# A nanobody against a DUF302 protein, side chain by side chain

The starting design is a nanobody that rests its three binding loops (CDRs) and part of its framework against a mostly helical patch on a DUF302 domain-containing protein from Nitratidesulfovibrio.

Target sequence: MMEARSDEVVCVTCEGTVPEVWERLLGTLDGMNVPVFCTMDHAANAEKAGLRMPATRVVTFGNPAVGTLLMLEAPGIALDLPLRMLVREAEGVTVLSYERPEALAVRHGIDPAFAPVEKVSTFMAGLAESARTGR

Starting nanobody: QVQLQESGGGLVQAGGSLRLSCAASGSTSGILVMGWYRQAPGKQREFVAISFQDMEFYAGSVKGRFTISRDNAKNTVYLQMNSLEPEDTAVYYCNVISVHARYWGQGTQVTVSA

The two are predicted to dock like this:
């Protein structure tokens, strides 16, 4: 079983509550005109089953043209697209997480230096930084 | 279904230039991506450049020195290679992705002498 590692997943501690970080993240995506495909509120879904869990939200998003190029390069990557960000409560703080695009590429046999991967990596890092703080 | 014919390789001194060409024939109406990969002795094949729609992407090691271009009327992709370095020595492979399959050329040797 493969454990999540810093070379595979980025995790950052954020200022504010899960709802506050979530709203900044969605606002940034909207302001950049990046399509959002799906949002998921796992804690709300758990409540529908009579269960409780810490605040846990996921958003899926992406540029269809770049996504298509990645899928043409390695069709199996479609299993792991569109890209996602996780915002959750962990031990009293808000943590934002996403899979490194380089690690995703390697899993699907794409050279992590394949330039579309590098472009996506830079985009994800910038998005995470924007969402991390209230400023 | 798609046949690829590469040309333009050869021997050149460091700092020199070469222009590679790859002409696609056969079932060409479904071609989406055209590009170049290379393989140096003892290394794995690596990405060099691709052209997709109005987008062009380059490996970091060649950015600013190499230019990919495409003539859709001739179904031909070109790689202009300037400021060549010995580290650019490799077999260069044309690569085409169509709606049906991925196709590779036979390769053309580029050798850059010090």
């Amino acid at each position: 079983m493969m454990e999540a590692r810093s070379d595979e997943v980025v995790c950052v501690t954020c200022e504010g509550t899960v709802p506050e970080v979530w709203e900044r993240l969605l606002g940034t995506l909207d302001g950049m005109n990046v399509p959002v495909f799906c949002t998921m509120d796992h804690a709300a879904n758990a409540e529908k089953a009579g269960l409780r869990m810490p605040a846990t939200r996921v958003v899926t998003f992406g540029n269809p043209a770049v996504g298509t190029l990645l899928m043409l390069e390695a069709p199996g990557i479609a299993l792991d697209l569109p890209l996602r960000m996780l915002v959750r409560e962990a031990e009293g703080v808000t943590v934002l997480s996403y899979e490194r695009p380089e690690a995703l590429a390697v899993r699907h046999g794409i050279d992590p230096a394949f330039a579309p991967v590098e472009k996506v990596s830079t985009f994800m890092a910038g998005l995470a930084e924007s969402a991390r703080t209230g400023r | 279904q798609v046949q690829l014919q590469e040309s333009g390789g050869g021997l050149v001194q460091a700092g020199g230039s070469l222009r590679l060409s790859c002409a696609a024939s056969g079932s060409t109406s479904g071609i989406l991506v055209m590009g170049w990969y290379r393989q140096a002795p003892g290394k794995q094949r690596e990405f060099v450049a691709i052209s997709f729609q109005d987008m062009e992407f380059y490996a970091g090691s060649v950015k600013g020195r190499f230019t990919i271009s495409r003539d859709n009327a001739k179904n031909t992709v070109y790689l202009q290679m300037n400021s060549l370095e010995p580290e650019d020595t490799a077999v260069y492979y044309c690569n085409v992705i169509s709606v049906h399959a991925r196709y590779w050329g036979q390769g053309t040797q580029v050798t850059v002498s010090a």

Residues are numbered sequentially along each chain, not by an antibody scheme. Every structure and binding change here is a computational prediction, not an observation.

The nanobody's Leu32, Phe52 and Ile97 gather around the target's Leu72, while Ile50, Phe52 and Phe57 cover target Leu69. Binder Phe47, Ile50 and Phe57 meet the target stretch from Phe114 to Pro116, and Tyr37 and Arg102 make polar contacts with target Glu73. This design is our first lead, and all mutations are in the nanobody.

## Around the target's Leu69, Leu72 and Glu73

Problem: What happens on mutating phenylalanine 52 to valine, in CDR2?

Solution: Predicted affinity falls sharply. The ring lies against target Leu69 and Leu72, and with valine the nanobody has no reliable placement. Valine is probably too short to span them.

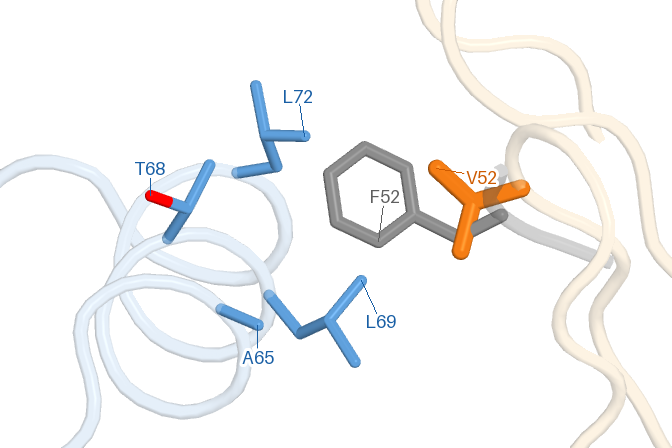
Phenylalanine 52 to valine, with the old side chain gray, the new one orange, and target Ala65, Thr68, Leu69 and Leu72 blue. In every panel, a dashed line is a polar contact in that particular model; the text follows the consensus of the predictions, so the two can differ.

Problem: What about phenylalanine 57 to tyrosine in CDR2, with isoleucine 97 to leucine in CDR3?

Solution: The variant ranks far worse. Phe57 normally covers target Leu69, Ala115 and Pro116, and Ile97 touches Leu72. No convincing complex emerges, and the added hydroxyl, the shifted branch or both could be responsible.

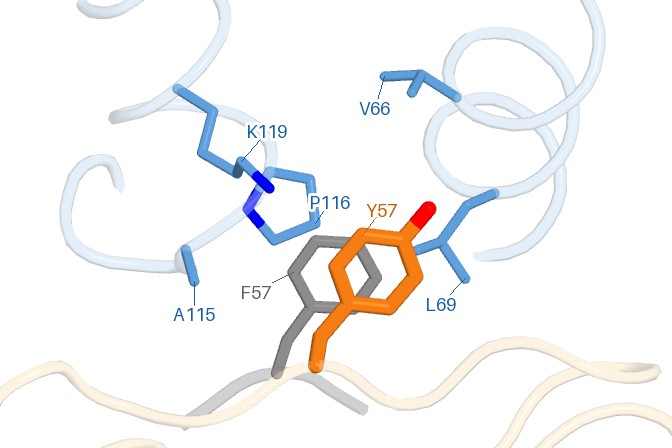
Phenylalanine 57 to tyrosine, near target Val66, Leu69, Ala115, Pro116 and Lys119.

Problem: How does arginine 102 to asparagine, in CDR3, fare?

Solution: Computed binding goes down steeply, and the binding position becomes uncertain. Arginine forms a salt bridge with target Glu73 and hydrogen-bonds to its backbone. Short, neutral asparagine presumably cannot stand in for it.

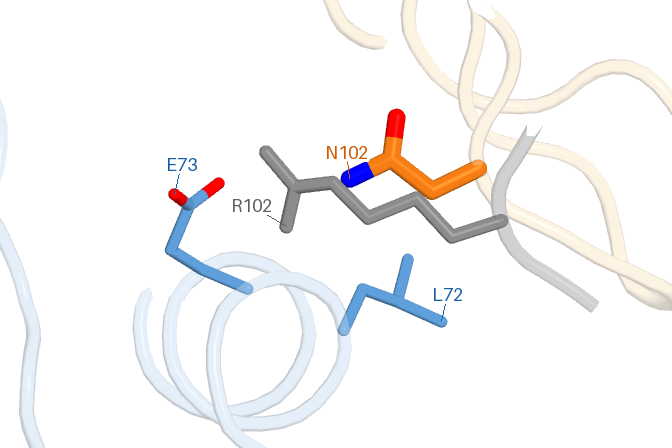
Arginine 102 to asparagine, beside target Leu72 and Glu73.

Problem: What comes of pairing phenylalanine 57 to valine with isoleucine 97 to leucine?

Solution: Predicted binding is much weaker, with no dependable docking. Valine offers less surface to target Leu69, Ala115 and Pro116, but the change beside Leu72 may also contribute.

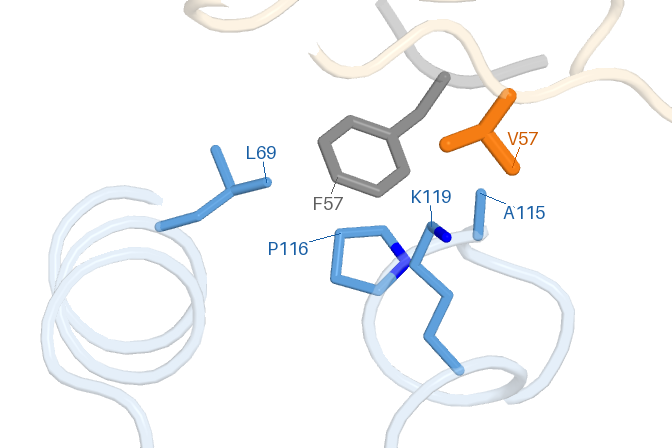
Phenylalanine 57 to valine, with target Leu69, Ala115, Pro116 and Lys119.

Problem: And phenylalanine 57 to aspartate, on its own?

Solution: This variant ranks far worse, and its placement is unresolved. The likely cause is trading a ring for a small, charged group against the target's nonpolar Leu69, Ala115 and Pro116.

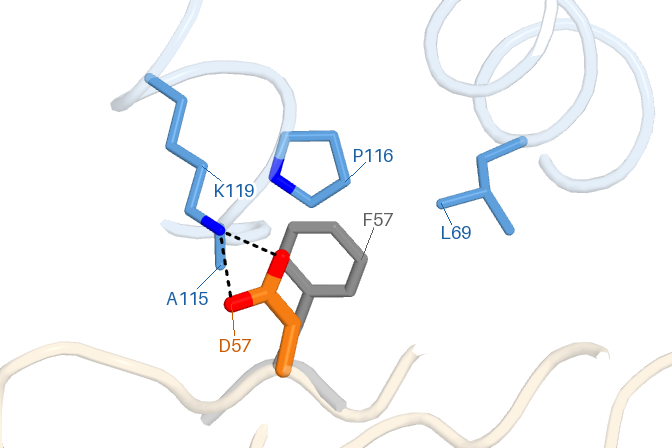
Phenylalanine 57 to aspartate, facing target Leu69, Ala115, Pro116 and Lys119.

Problem: What do phenylalanine 52 to tyrosine and arginine 102 to glycine do together?

Solution: Predicted affinity falls a long way, leaving no trustworthy structure. Tyrosine keeps a ring for the target leucines, whereas glycine removes the side chain that holds target Glu73. That makes glycine the likelier cause, though the pair cannot prove it.

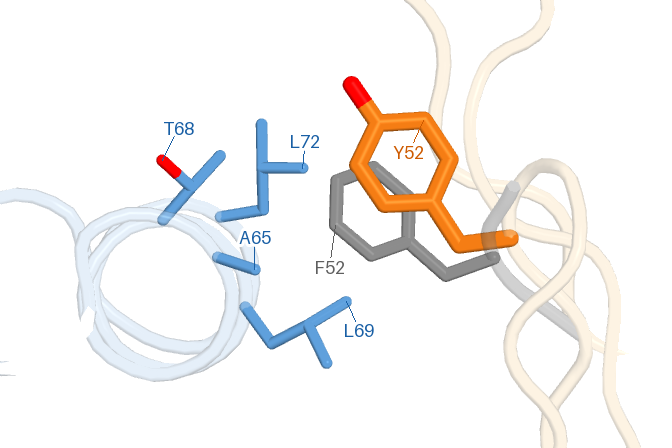
Phenylalanine 52 to tyrosine, near target Ala65, Thr68, Leu69 and Leu72.

Problem: What is the effect of isoleucine 97 to lysine?

Solution: Computed binding is about level. Lysine still touches target Leu72 and adds packing and a salt bridge with Glu73. However, binder Arg102 loses its own bridge to Glu73, and Phe52 loses Leu72, so gains and losses may cancel. The starting design remains the current lead.

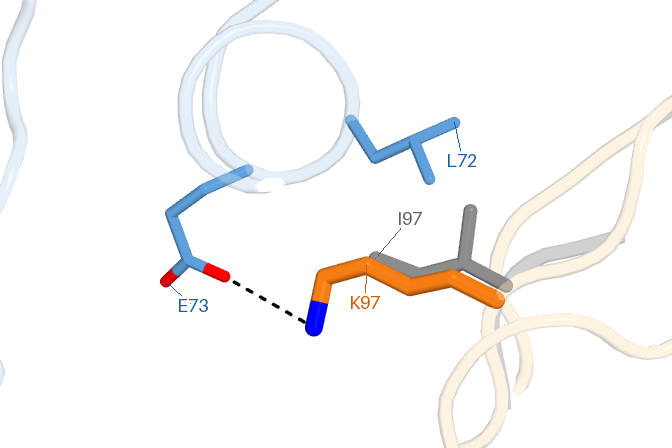
Isoleucine 97 to lysine, beside target Leu72 and Glu73.

## CDR2 and the target's Ala115 to Lys119

Problem: How about valine 33 to isoleucine in CDR1, plus phenylalanine 57 to serine?

Solution: Predicted binding is far weaker, with no settled arrangement. Val33 only grazes the target leucines, while Phe57 covers Leu69, Ala115 and Pro116. Small, polar serine seems a poor substitute, although its effect is not isolated.

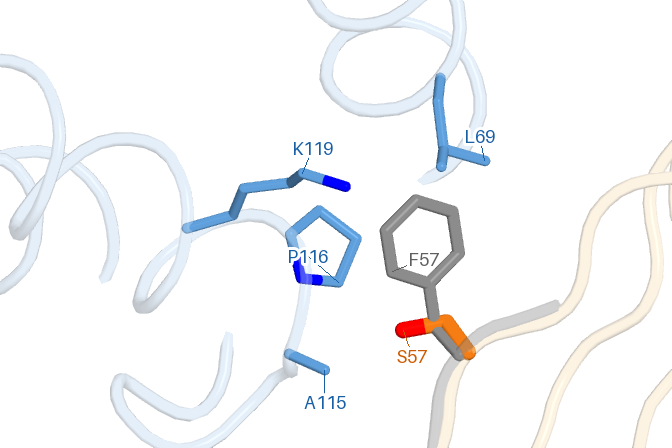
Phenylalanine 57 to serine, overlaid on the earlier design's pose, with target Leu69, Ala115, Pro116 and Lys119.

Problem: What follows from phenylalanine 57 to tryptophan with its neighbor, tyrosine 58 to leucine?

Solution: Predicted affinity rises, and both mutations enter the current lead. Tryptophan keeps target Leu69, Ala115 and Pro116 and also reaches Lys119. Elsewhere, binder Phe47 gains a backbone hydrogen bond to target Asp111, and Phe52 meets target Thr68. Position 58 only brushes Ala115 before and after, so the larger ring is a plausible explanation, but this variant cannot separate the two.

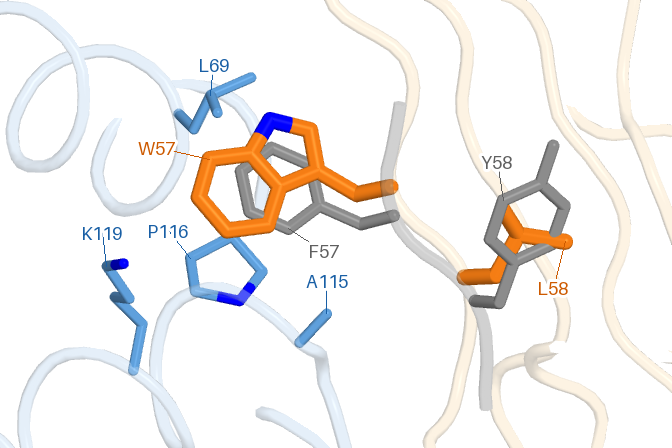
Phenylalanine 57 to tryptophan and tyrosine 58 to leucine, with target Leu69, Ala115, Pro116 and Lys119.

## The rim and center of the hydrophobic patch

Problem: Does valine 99 to isoleucine, in CDR3, change the ranking?

Solution: The variant ranks about the same and is not kept. Neither side chain makes lasting contact with the target.

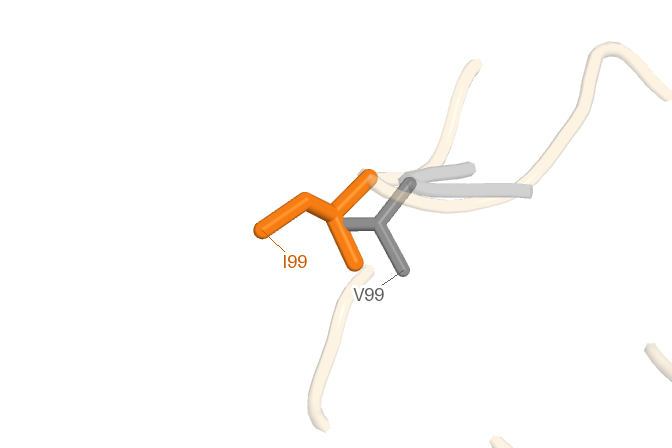
Valine 99 to isoleucine, with no target residue near enough to draw.

Problem: What about methionine 55 to phenylalanine with tryptophan 57 to phenylalanine, both in CDR2?

Solution: Computed binding goes down. Position 55 still touches target Ala65 and position 57 keeps its partners, so the contacts do not explain the decline or assign it to either mutation.

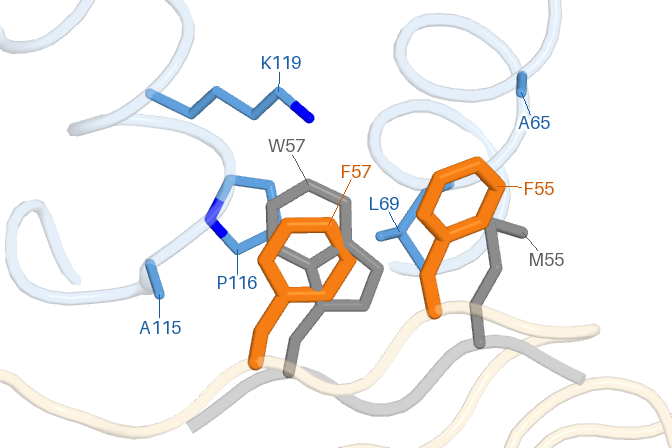
Methionine 55 and tryptophan 57 each to phenylalanine, with target Ala65, Leu69, Ala115, Pro116 and Lys119.

Problem: How does isoleucine 50 to valine, in CDR2, compare?

Solution: Predicted affinity is essentially unchanged, and the current lead stays. Valine still reaches target Phe114, and binder Val33 picks up target Leu69. The site appears to tolerate a slightly smaller hydrophobic residue.

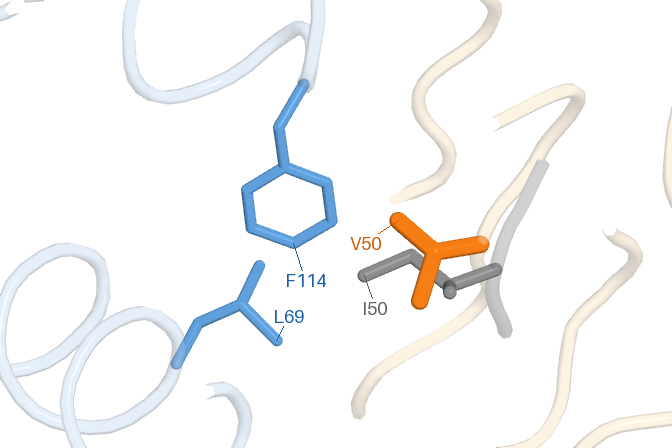
Isoleucine 50 to valine, beside target Leu69 and Phe114.

Problem: What does valine 33 to phenylalanine do?

Solution: The variant ranks far worse and cannot be placed with confidence. In the current lead, Val33 sits against target Leu72, where there may be no room for a ring.

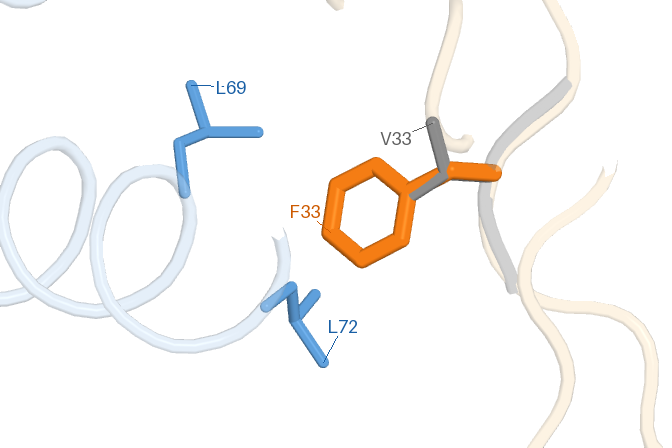
Valine 33 to phenylalanine, overlaid on the earlier design's pose, with target Leu69 and Leu72.

## The CDR2 rings and CDR3 contacts

Problem: What happens with phenylalanine 52 to tyrosine alone?

Solution: Predicted binding is stronger, and this variant becomes the current lead. The ring keeps target Leu69 and Leu72, drops Thr68 and shows no new hydrogen bond, so the contacts leave the gain unexplained. The result fits glycine 102 being the trouble in the earlier pairing, though the background now differs.

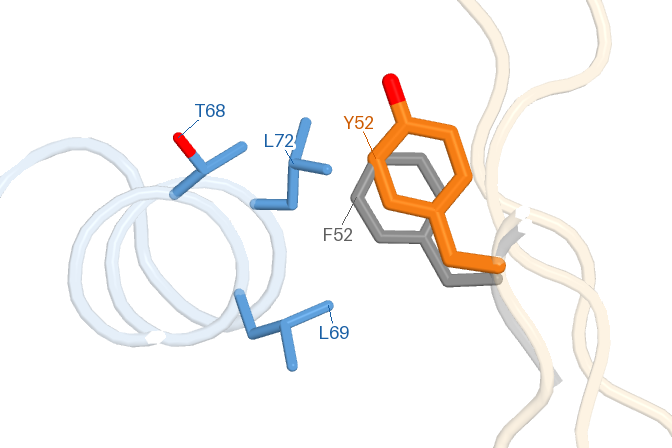
Phenylalanine 52 to tyrosine, with target Thr68, Leu69 and Leu72.

Problem: How does tryptophan 57 to phenylalanine fare by itself?

Solution: Predicted affinity falls. Tryptophan now also reaches target Val66, which phenylalanine misses, and binder Val33 loses target Leu72. With Leu58 unchanged, this supports a contribution from tryptophan itself, probably through its broader surface.

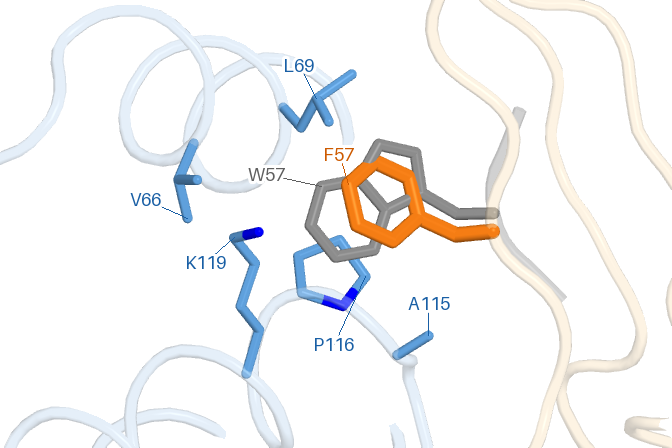
Tryptophan 57 to phenylalanine, near target Val66, Leu69, Ala115, Pro116 and Lys119.

Problem: And tryptophan 57 to threonine?

Solution: Computed binding goes down drastically. Threonine loses target Val66 and Lys119 and only skims Leu69, Ala115 and Pro116, apparently too small to fill the space.

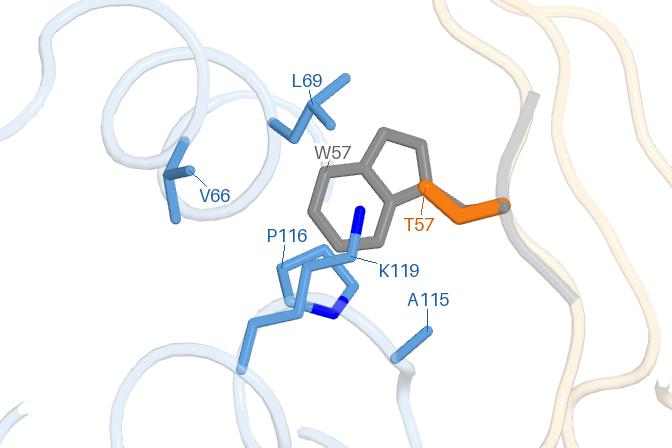
Tryptophan 57 to threonine, with target Val66, Leu69, Ala115, Pro116 and Lys119.

Problem: What results from isoleucine 97 to valine with arginine 102 to methionine?

Solution: The variant ranks far worse, and no credible complex forms. Methionine is long but cannot make arginine's salt bridge to target Glu73, and valine offers less to Leu72. Either loss could matter.

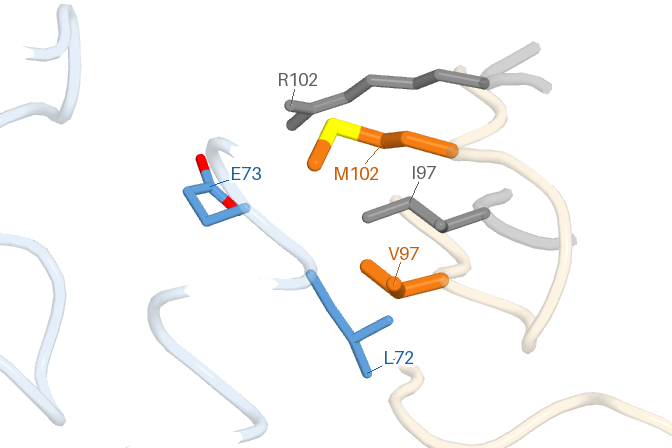
Isoleucine 97 to valine and arginine 102 to methionine, beside target Leu72 and Glu73.

## The whole interface

The best design carries phenylalanine 52 to tyrosine, phenylalanine 57 to tryptophan and tyrosine 58 to leucine. It ranks far better than the start, and its interface is predicted with moderate confidence.

Final nanobody: QVQLQESGGGLVQAGGSLRLSCAASGSTSGILVMGWYRQAPGKQREFVAISYQDMEWLAGSVKGRFTISRDNAKNTVYLQMNSLEPEDTAVYYCNVISVHARYWGQGTQVTVSA

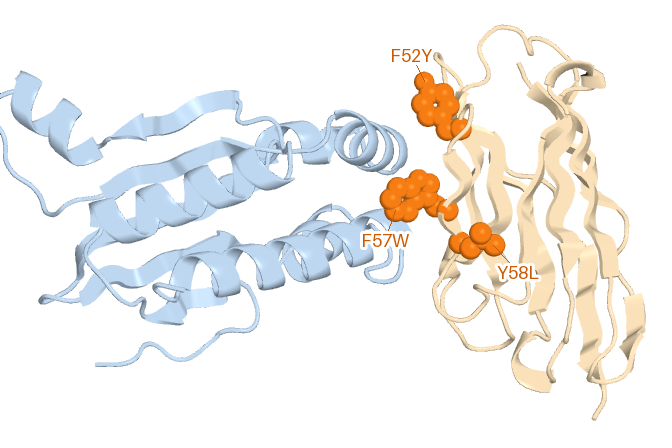
The final complex, with the target pale blue, the nanobody pale orange and side chains that differ from the start as orange spheres.

For this target, the predictions favor large aromatic side chains in CDR2. Tryptophan does best at binder position 57, spanning target Val66, Leu69, Ala115, Pro116 and Lys119, and tyrosine does best at 52, over Leu69 and Leu72. Leu58 comes along without evidence of a benefit of its own.

Around these rings, they favor aliphatic residues at binder positions 32, 33 and 97 against target Leu72, with lysine tolerated at 97, and isoleucine or valine at 50 against Phe114. The framework contributes Phe47, next to target Asp111, Phe114 and Ala115. Target Glu73 is best served by keeping Arg102, with Tyr37 supplying a hydrogen bond.

The predictions disfavor small side chains at 52 or 57, a negative charge at 57, a bulky ring at 33 and neutral replacements for Arg102. A new contact should also be weighed against what it displaces, since a salt bridge that merely takes over from another brings no computed gain here.